# Editing an antibody against a bacterial VOC domain protein

The starting design is an antibody Fv that sits against several strands and loops of a bacterial VOC domain-containing protein. Both the structures and the binding outcomes here come from computation, not measurement.

Target: MIESIGQVMLYVNDVSQAVTFWQEQVGFKRVVALPQQNGAYLISPKLDSEVSFVLHDKQKVAQLDPTAVLATPAILFSTKDLAKTWQKLKDNGVKVSPITQMGPLKVFNFCDLEENYFAVQEIQ

Starting design: VH: QVQLVQSGAEVKKPGASVKVSCKASGYNFDLYMINWVRQAPGQGLEWMGDIGPDGKYTQYDKKFQGRVTMTRDTSISTAYMELSRLRSDDTAVYYCARNFGGLLLRPSLDVWGQGTTVTVSS VL: DIQMTQSPSFLSASVGDRVTITCRASQGIMSFVAWYQQKPEKAPKRLIYAGSNLDSGVPSRFSGSGSGTEFTLTISSLQPEDFATYYCQQGWDSPWTFGQGTKLEIK

Predicted starting complex, target first:
């Protein structure tokens, strides 16, 4: 049986810049170079995170498969302290929306340097 | 087919209340928010408020706070909007509409009811 | 509250013309904009969500663009069925306000 989601691919125009954004501005702790995968990087919030992102170069992937769907998927991150996370991202220069109530979810949105959007919810 | 069907037109006197219903079909009602938007004759769209999928969370525009109550009954897939202490300037078409995907990152209204005309006159 | 100001309020154009409707936000809202078409005595219909995403079944002549405070809805080749009023709506912060509308008439 399937045990877990392993990796989610994120396609970006500038992998090096994206790695810096996620590591330094968002605070992802795990960053692993994958040089045999066209210069991709594996990243995750913690060293022991169950799910990782793999940052791929959008143009290199498009050259390999011009029909590939490269758009950022809808991703909802979780945190135990939404207000603190919001303030820290804002202080680090991340563009963030106001914290809002969306039905049962208390959330905010942020974007990366390439206008890809993400959301963060508060959990217990 | 995804559909929101609203109750029929209402004529009310000033000071009365109106309760408009919005029955959903063709999708899982319990996964989506319901918004209420009104439109006075010849005017634009005015967001009134929304209610979460389980009915526990509501938010209202300040203009309507204290006069509007939004509820929902999941057993019959129906949302309600009640507006009290009606005035002549509450004359409008009242729409229900759902948020795209229910728990969307960005609110926008992908399916609308047909509208319910409420006329407030003495 | 975030104000959304549309321009023009009224537009008359011929079939085949390229039409542009602008919506300006009172503060930066990134790409949190949706666009709606409303025909007389009908409910609004969503055309564009999240700034530039075309809704299913909407003709490709419609497109949305912009970020920050200025957004545009473009109809690349106007058709007779495009006679309607168009509204933008921001999704940045509640209340989820609409623009005042742009009425498009076809000559």
């Amino acid at each position: 049986m399937i045990e877990s989601i392993g990796q989610v691919m994120l396609y970006v125009n500038d992998v090096s810049q994206a790695v810096t954004f996620w590591q330094e501005q968002v605070g992802f702790k795990r960053v692993v170079a994958l040089p045999q995968q066209n210069g991709a990087y594996l990243i995750s919030p913690k060293l022991d995170s169950e799910v990782s992102f793999v940052l791929h170069d959008k143009q290199k992937v498009a050259q390999l498969d011009p029909t590939a769907v490269l758009a950022t998927p809808a991703i909802l991150f979780s945190t135990k302290d939404l207000a603190k996370t919001w303030q820290k991202l804002k202080d680090n220069g991340v563009k963030v929306s106001p914290i809002t109530q969306m039905g049962p979810l208390k959330v905010f949105n942020f974007c990366d340097l390439e206008e890809n959007y993400f959301a963060v919810q508060e959990i217990q | 087919q995804v559909q929101l069907v609203q109750s029929g037109a209402e004529v009310k006197k000033p000071g009365a209340s109106v309760k408009v219903s919005c029955k959903a079909s063709g999708y899982n009602f319990d996964l989506y928010m319901i918004n209420w938007v009104r439109q006075a004759p010849g005017q634009g769209l005015e967001w009134m408020g929304d209610i979460g999928p389980d009915g526990k969370y509501t938010q209202y525009d300040k203009k309507f706070q204290g006069r509007v109550t939004m509820t929902r009954d999941t057993s019959i897939s129906t949302a309600y909007m009640e507006l009290s202490r009606l005035r002549s300037d509450d004359t409008a078409v009242y729409y229900c509409a759902r948020n795209f995907g229910g728990l969307l990152l960005r609110p926008s209204l992908d399916v609308w009811g047909q509208g319910t005309t409420v006329t407030v006159s003495s | 509250d975030i104000q959304m100001t549309q321009s023009p309020s009224f537009l008359s154009a011929s079939v085949g013309d390229r039409v542009t409707i602008t919506c300006r936000a009172s503060q930066g809202i990134m790409s949190f904009v949706a666009w709606y078409q409303q025909k007389p005595e009908k409910a609004p219909k969503r055309l564009i969500y999240a700034g530039s995403n075309l809704d299913s079944g909407v003709p490709s002549r419609f497109s949305g663009s912009g970020s920050g405070t200025e957004f545009t809805l473009t109809i690349s080749s106007l058709q007779p069925e495009d006679f309607a009023t168009y509204y933008c709506q921001q999704g940045w912060d509640s209340p989820w306000t609409f623009g005042q509308g742009t009425k498009l008439e076809i000559k």

Numbering runs sequentially along each chain. Heavy M33, P53, Y57 and P107 gather around target Q101 to P104. Light W92 and D93 cover target V96 to P98, while light M30, S31 and F32 join heavy R106 around target Y117.

## Heavy Y57N + light W92Q

This mutant ranks worse than the start. Heavy Y57 lies against target Q101, G103 and P104, and light W92 against target V96, S97 and P98. Trading both rings for amides probably costs packing, but the mutant cannot be placed reliably.

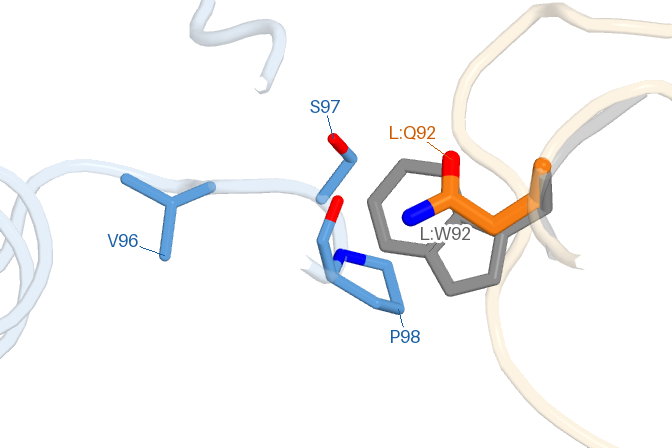
Light W92Q overlaid on the starting pose near target V96, S97 and P98, with the old side chain gray, the new orange and the target blue. Each close-up shows one of several predicted models, with close polar atoms joined by dashes; a bond that most other predictions lack is treated as absent in the text.

## Heavy L103M + heavy P107I

The pair is expected to hurt. Heavy L103 has no consistent contact, while heavy P107 touches target M102. Losing proline may loosen CDR-H3, though there is no dependable pose to check.

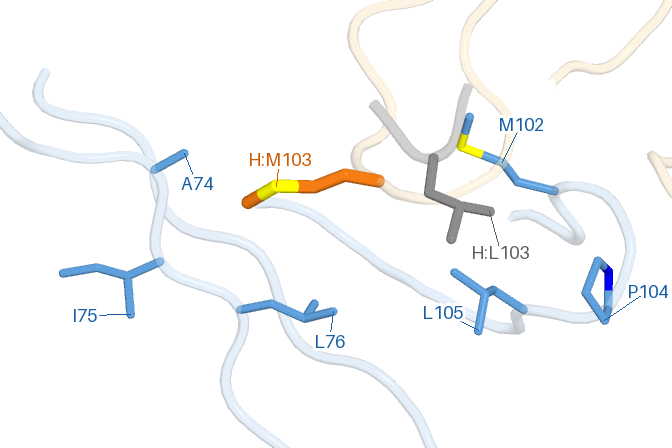
Heavy L103M near target A74, L76 and M102.

## Heavy L103A + light W92Y

This mutant is expected to be a far stronger binder and becomes the current lead. Heavy A103 settles against target L76 and V107, suggesting that a smaller side chain lets the loop approach. Light Y92 keeps the packing on target S97 and P98 and hydrogen-bonds to the V96 backbone. Light M30 also gains target S97 and F110. Either edit could account for the gain.

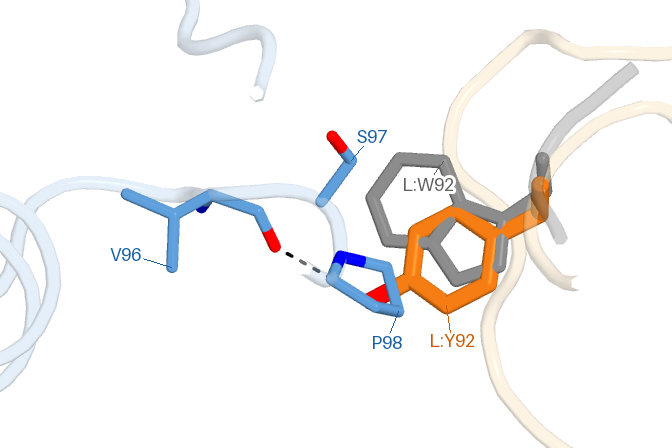
Light W92Y beside target V96, S97 and P98.

## Heavy L104I + heavy R106N

Against the current lead, this ranks far worse. Heavy L104 touches target A74, F118 and A119, but isoleucine keeps only A74. The short heavy N106 gives up arginine's contact with target Y117. A new hydrogen bond from heavy Q59 to the target Q101 backbone apparently cannot offset the lost packing.

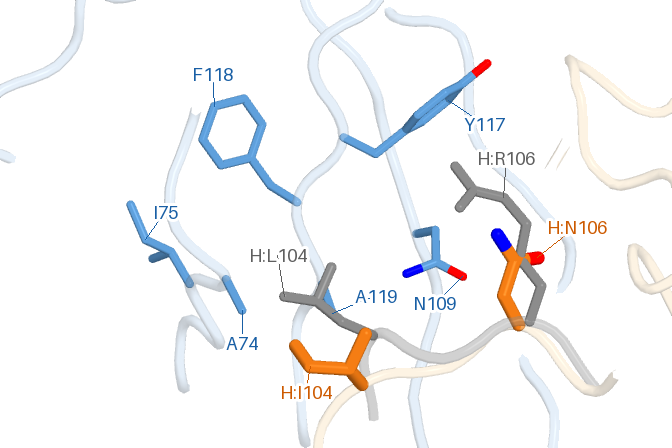
Heavy L104I + R106N near target A74, Y117, F118 and A119.

## Heavy Y57N + light M30Y

A far weaker binder is expected. The heavy edit again removes the ring beside target P104. Light M30 fits among target K95 to S97, F110, C111 and Y117, where a rigid tyrosine may be too bulky. The mutant's pose is too uncertain to tell.

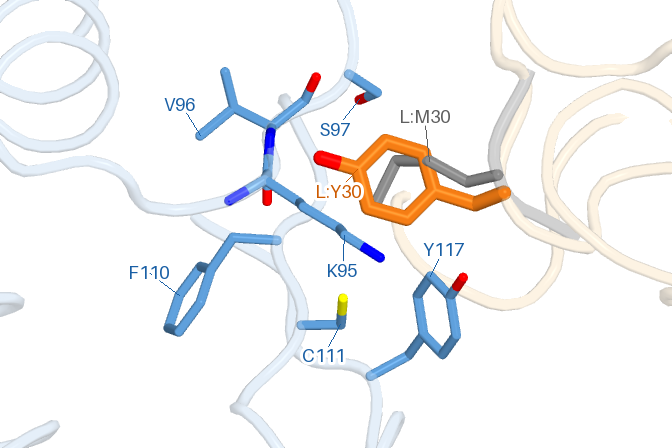
Light M30Y overlaid on the current lead's pose near target K95, C111 and Y117.

## Heavy N99D + light D93R

These edits are expected to hurt badly. Heavy N99 only grazes target M102, and light D93 rests on target P98. Adding one charge and reversing another may suit these nonpolar neighbors poorly, but no reliable placement emerges.

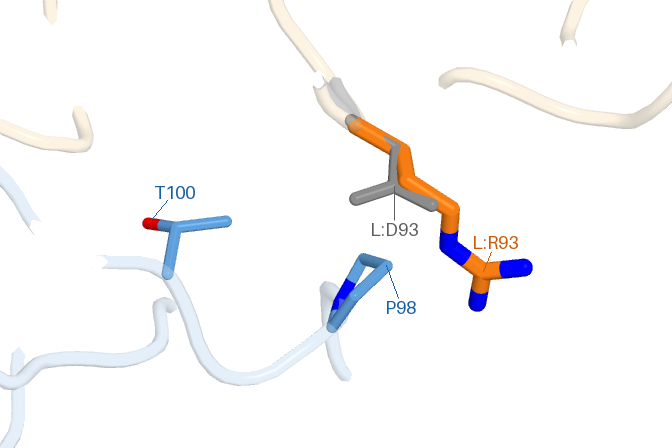
Light D93R overlaid on the current lead's pose near target P98 and T100.

## Heavy L104Y + light Y92L

The mutant ranks worse. Heavy Y104 gains a backbone hydrogen bond to target N109 but leaves F118 and A119. Light L92 still covers target S97 and P98, without the bond to V96. Heavy Y57 and light M30 also shed contacts, so the cost may be spread out.

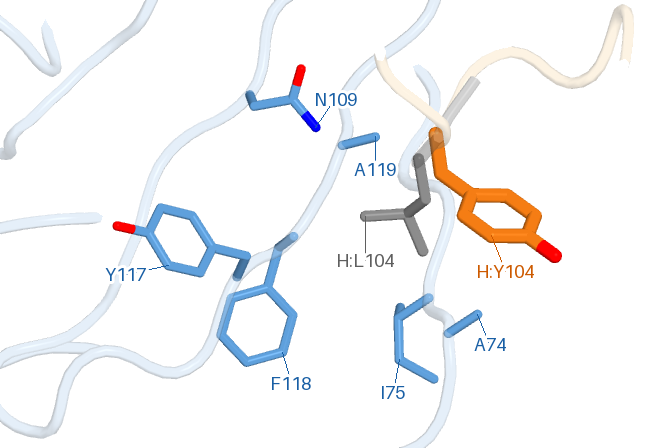
Heavy L104Y near target A74, N109, F118 and A119.

## Heavy R106P + light Y92F

This is expected to be a weaker binder. Heavy P106 loses target Y117, and light F92 keeps target S97 and P98 but lacks the hydroxyl to bond with V96. Heavy L104 picks up target L76, apparently too little to compensate.

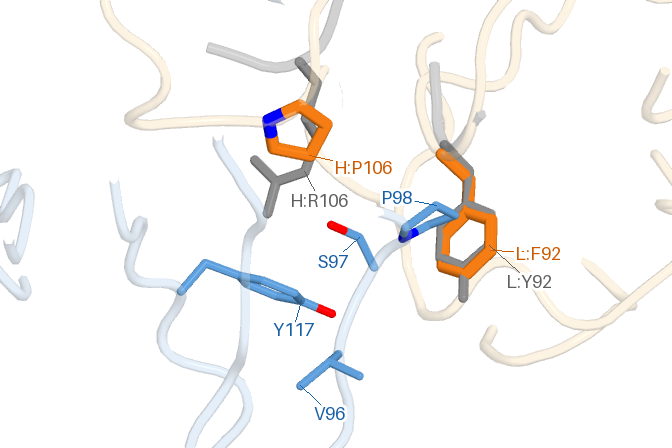
Heavy R106P + light Y92F with target V96 to P98 and Y117.

## Heavy M33K + heavy P53R

The pair ranks far worse. Heavy M33 lies against target M102 and G103, and heavy P53 brushes target G103 and P104. Two long, positive side chains plausibly mismatch this uncharged turn, although their new contacts cannot be modeled with confidence.

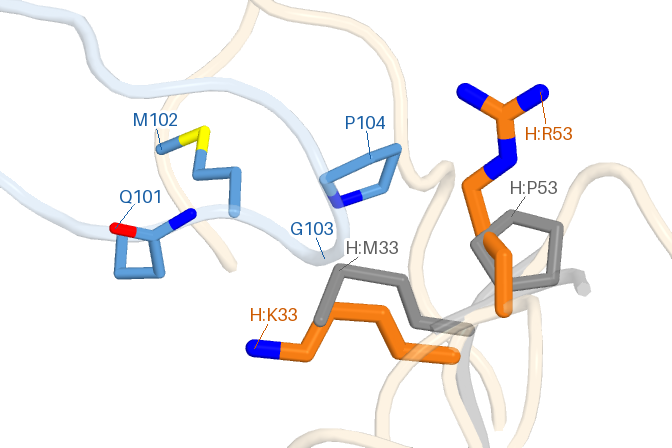
Heavy M33K + P53R beside target Q101 to P104.

## Heavy R106F + light Y92F

This mutant ranks about level, and the current lead stays. Heavy F106 preserves the packing on target Y117, while light F92 again loses the bond to target V96. The earlier proline mutant differs only at heavy 106, which suggests that covering target Y117 matters and needs no positive charge.

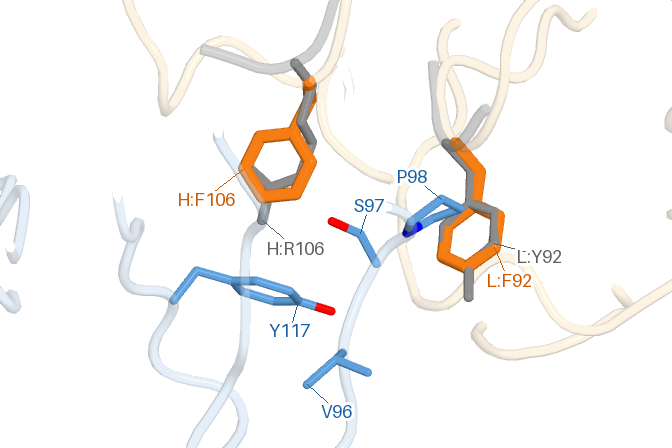
Heavy R106F + light Y92F with target V96 to P98 and Y117.

## Heavy A103L + light M30L

Together these are expected to hurt. Restoring heavy L103 forfeits alanine's contacts with target L76 and V107. Light L30, shorter and more branched than methionine, retains only target K95 and Y117. Either loss could contribute.

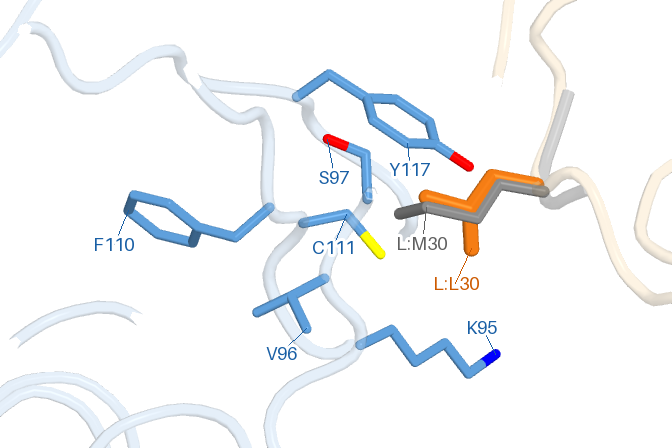
Light M30L among target K95 to S97, F110, C111 and Y117.

## Heavy A103N + heavy P107W

The result ranks worse. Polar heavy N103 leaves the hydrophobic target L76 and V107 and merely skims M102. Heavy W107 touches target M102 as proline does, gaining no partner for its bulk, and heavy Y57 loses target Q101.

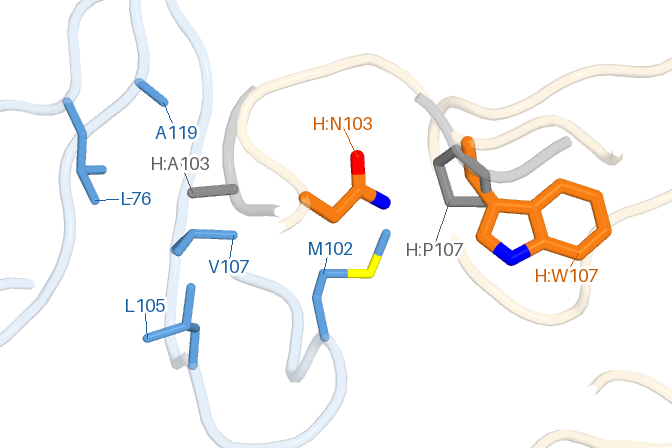
Heavy A103N + P107W near target L76, M102 and V107.

## Heavy L104F + heavy R106L

This pair is expected to help and is carried into the current lead. Heavy F104 keeps target A74 and A119 and trades F118 for L76, while heavy L106 maintains the contact with target Y117. Both hydrogen-bond through their backbones to target N109, so these hydrophobic side chains may seat the loop better along the strands.

Elsewhere, heavy Q59 bonds to the target Q101 backbone and heavy L105 gains target A119, while light F32 loses target Y117.

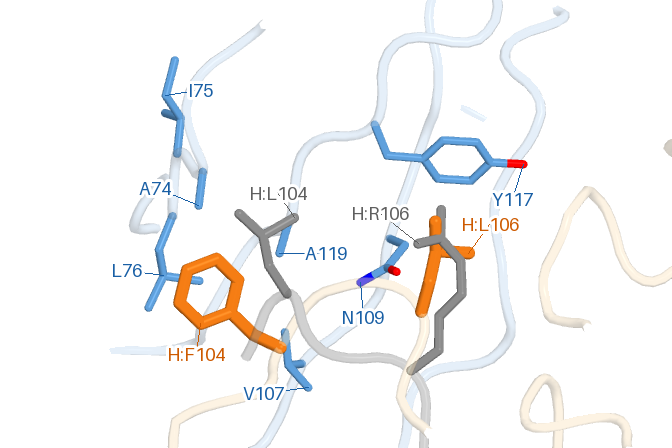
Heavy L104F + R106L near target L76, N109 and Y117.

## Heavy L105I + light S31A + light S94F

The mutant ranks better, and all three edits stay. Heavy I105 touches the same target residues as leucine: A74 and Y117 to A119. Light A31 keeps its packing and backbone hydrogen bond with target Y117. The clearest change is light F94, which reaches target T100 and M102 where serine has no lasting contact. That added nonpolar surface is a plausible cause, though it is not tested alone.

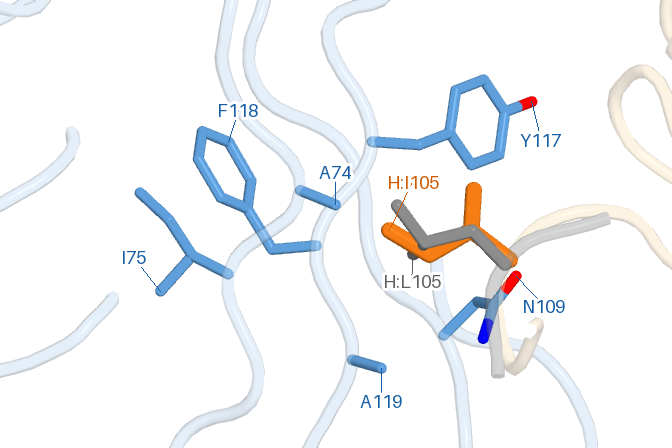
Heavy L105I beside target A74 and Y117 to A119.

## Heavy G102E + light M30L

A stronger binder is expected, making this the current lead. Heavy E102 just brushes target A74, where glycine has no stable contact, and light L30 again keeps only target K95 and Y117. Heavy A103 gains target A74 and L76, while heavy P107 loses target M102. CDR-H3 may shift favorably, but the contacts do not clearly explain the gain.

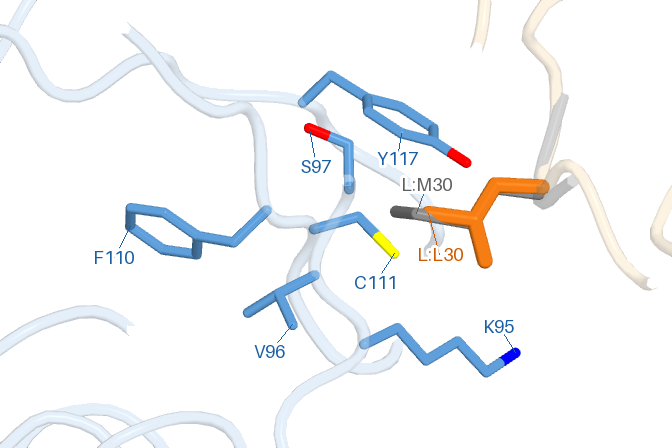
Light M30L among target K95 to S97, F110, C111 and Y117.

## Heavy A103L + light L30M

The ranking is essentially unchanged, so neither edit is kept. Heavy L103 now touches target I75 as well as A74 and L76, light M30 regains target V96 and S97, and heavy E102 rests more fully on target A74. More contacts do not guarantee a better prediction.

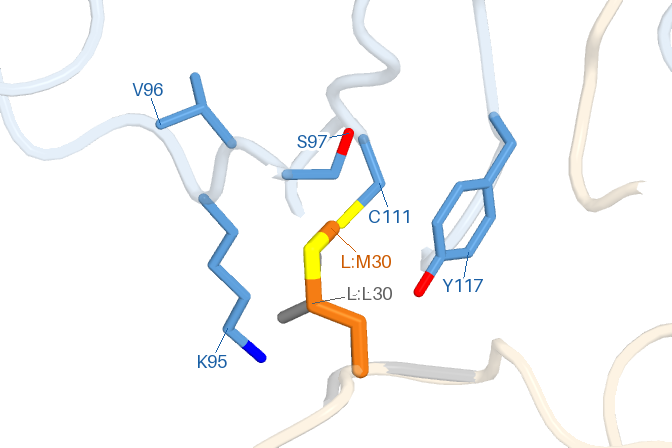
Light L30M near target K95 to S97 and Y117.

## Heavy M33H + light F32S

This mutant is expected to be a far weaker binder. Heavy H33 keeps target M102 but loses G103, and the small light S32 gives up phenylalanine's packing on target S97 and N109. Heavy A103 and F104 lose contacts too, suggesting that the disturbance spreads into CDR-H3.

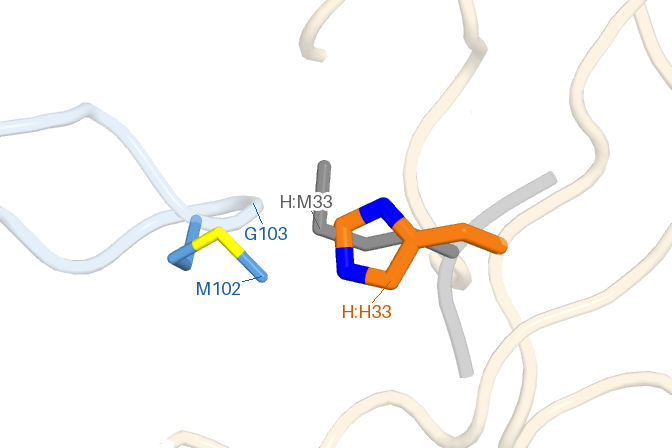
Heavy M33H beside target M102 and G103.

## The final design and what the target favors

The best design comes from the heavy G102E + light M30L step. It carries heavy G102E + L103A + L104F + L105I + R106L and light M30L + S31A + W92Y + S94F. It ranks far better than the start, with a confidently predicted interface.

Final design: VH: QVQLVQSGAEVKKPGASVKVSCKASGYNFDLYMINWVRQAPGQGLEWMGDIGPDGKYTQYDKKFQGRVTMTRDTSISTAYMELSRLRSDDTAVYYCARNFGEAFILPSLDVWGQGTTVTVSS VL: DIQMTQSPSFLSASVGDRVTITCRASQGILAFVAWYQQKPEKAPKRLIYAGSNLDSGVPSRFSGSGSGTEFTLTISSLQPEDFATYYCQQGYDFPWTFGQGTKLEIK

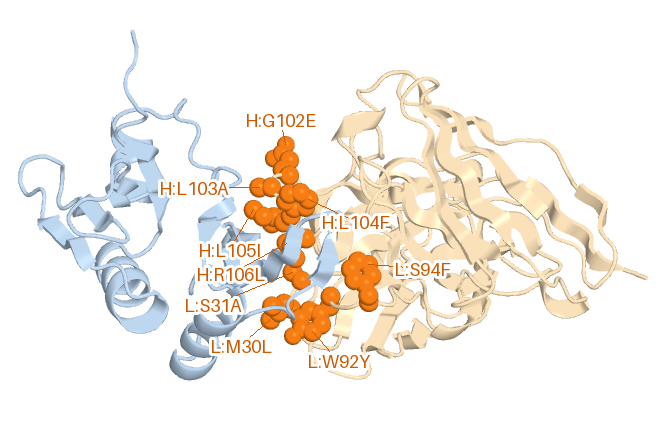
The final complex, with the target pale blue, the binder pale orange and the changed side chains as orange spheres.

The predictions favor a hydrophobic CDR-H3 across target A74, L76, V107, Y117 and F118. That means phenylalanine at heavy 104, an aliphatic residue at heavy 105 and a side chain at heavy 106 that covers target Y117, with backbone hydrogen bonds to target N109. Alanine suits heavy 103, though leucine is tolerated in one later combination.

On the light chain, they favor aromatic rings at 32, 92 and 94, spanning target S97 to M102 and N109. Light 30 takes leucine or methionine, and a small light 31 bonds through its backbone to target Y117. Heavy M33 and Y57 are worth keeping at the target's M102 to P104 turn.

Although these edits are only tried in combinations, the predictions argue against adding charge near that turn, replacing interface rings with small polar residues, and putting asparagine or proline at heavy 106.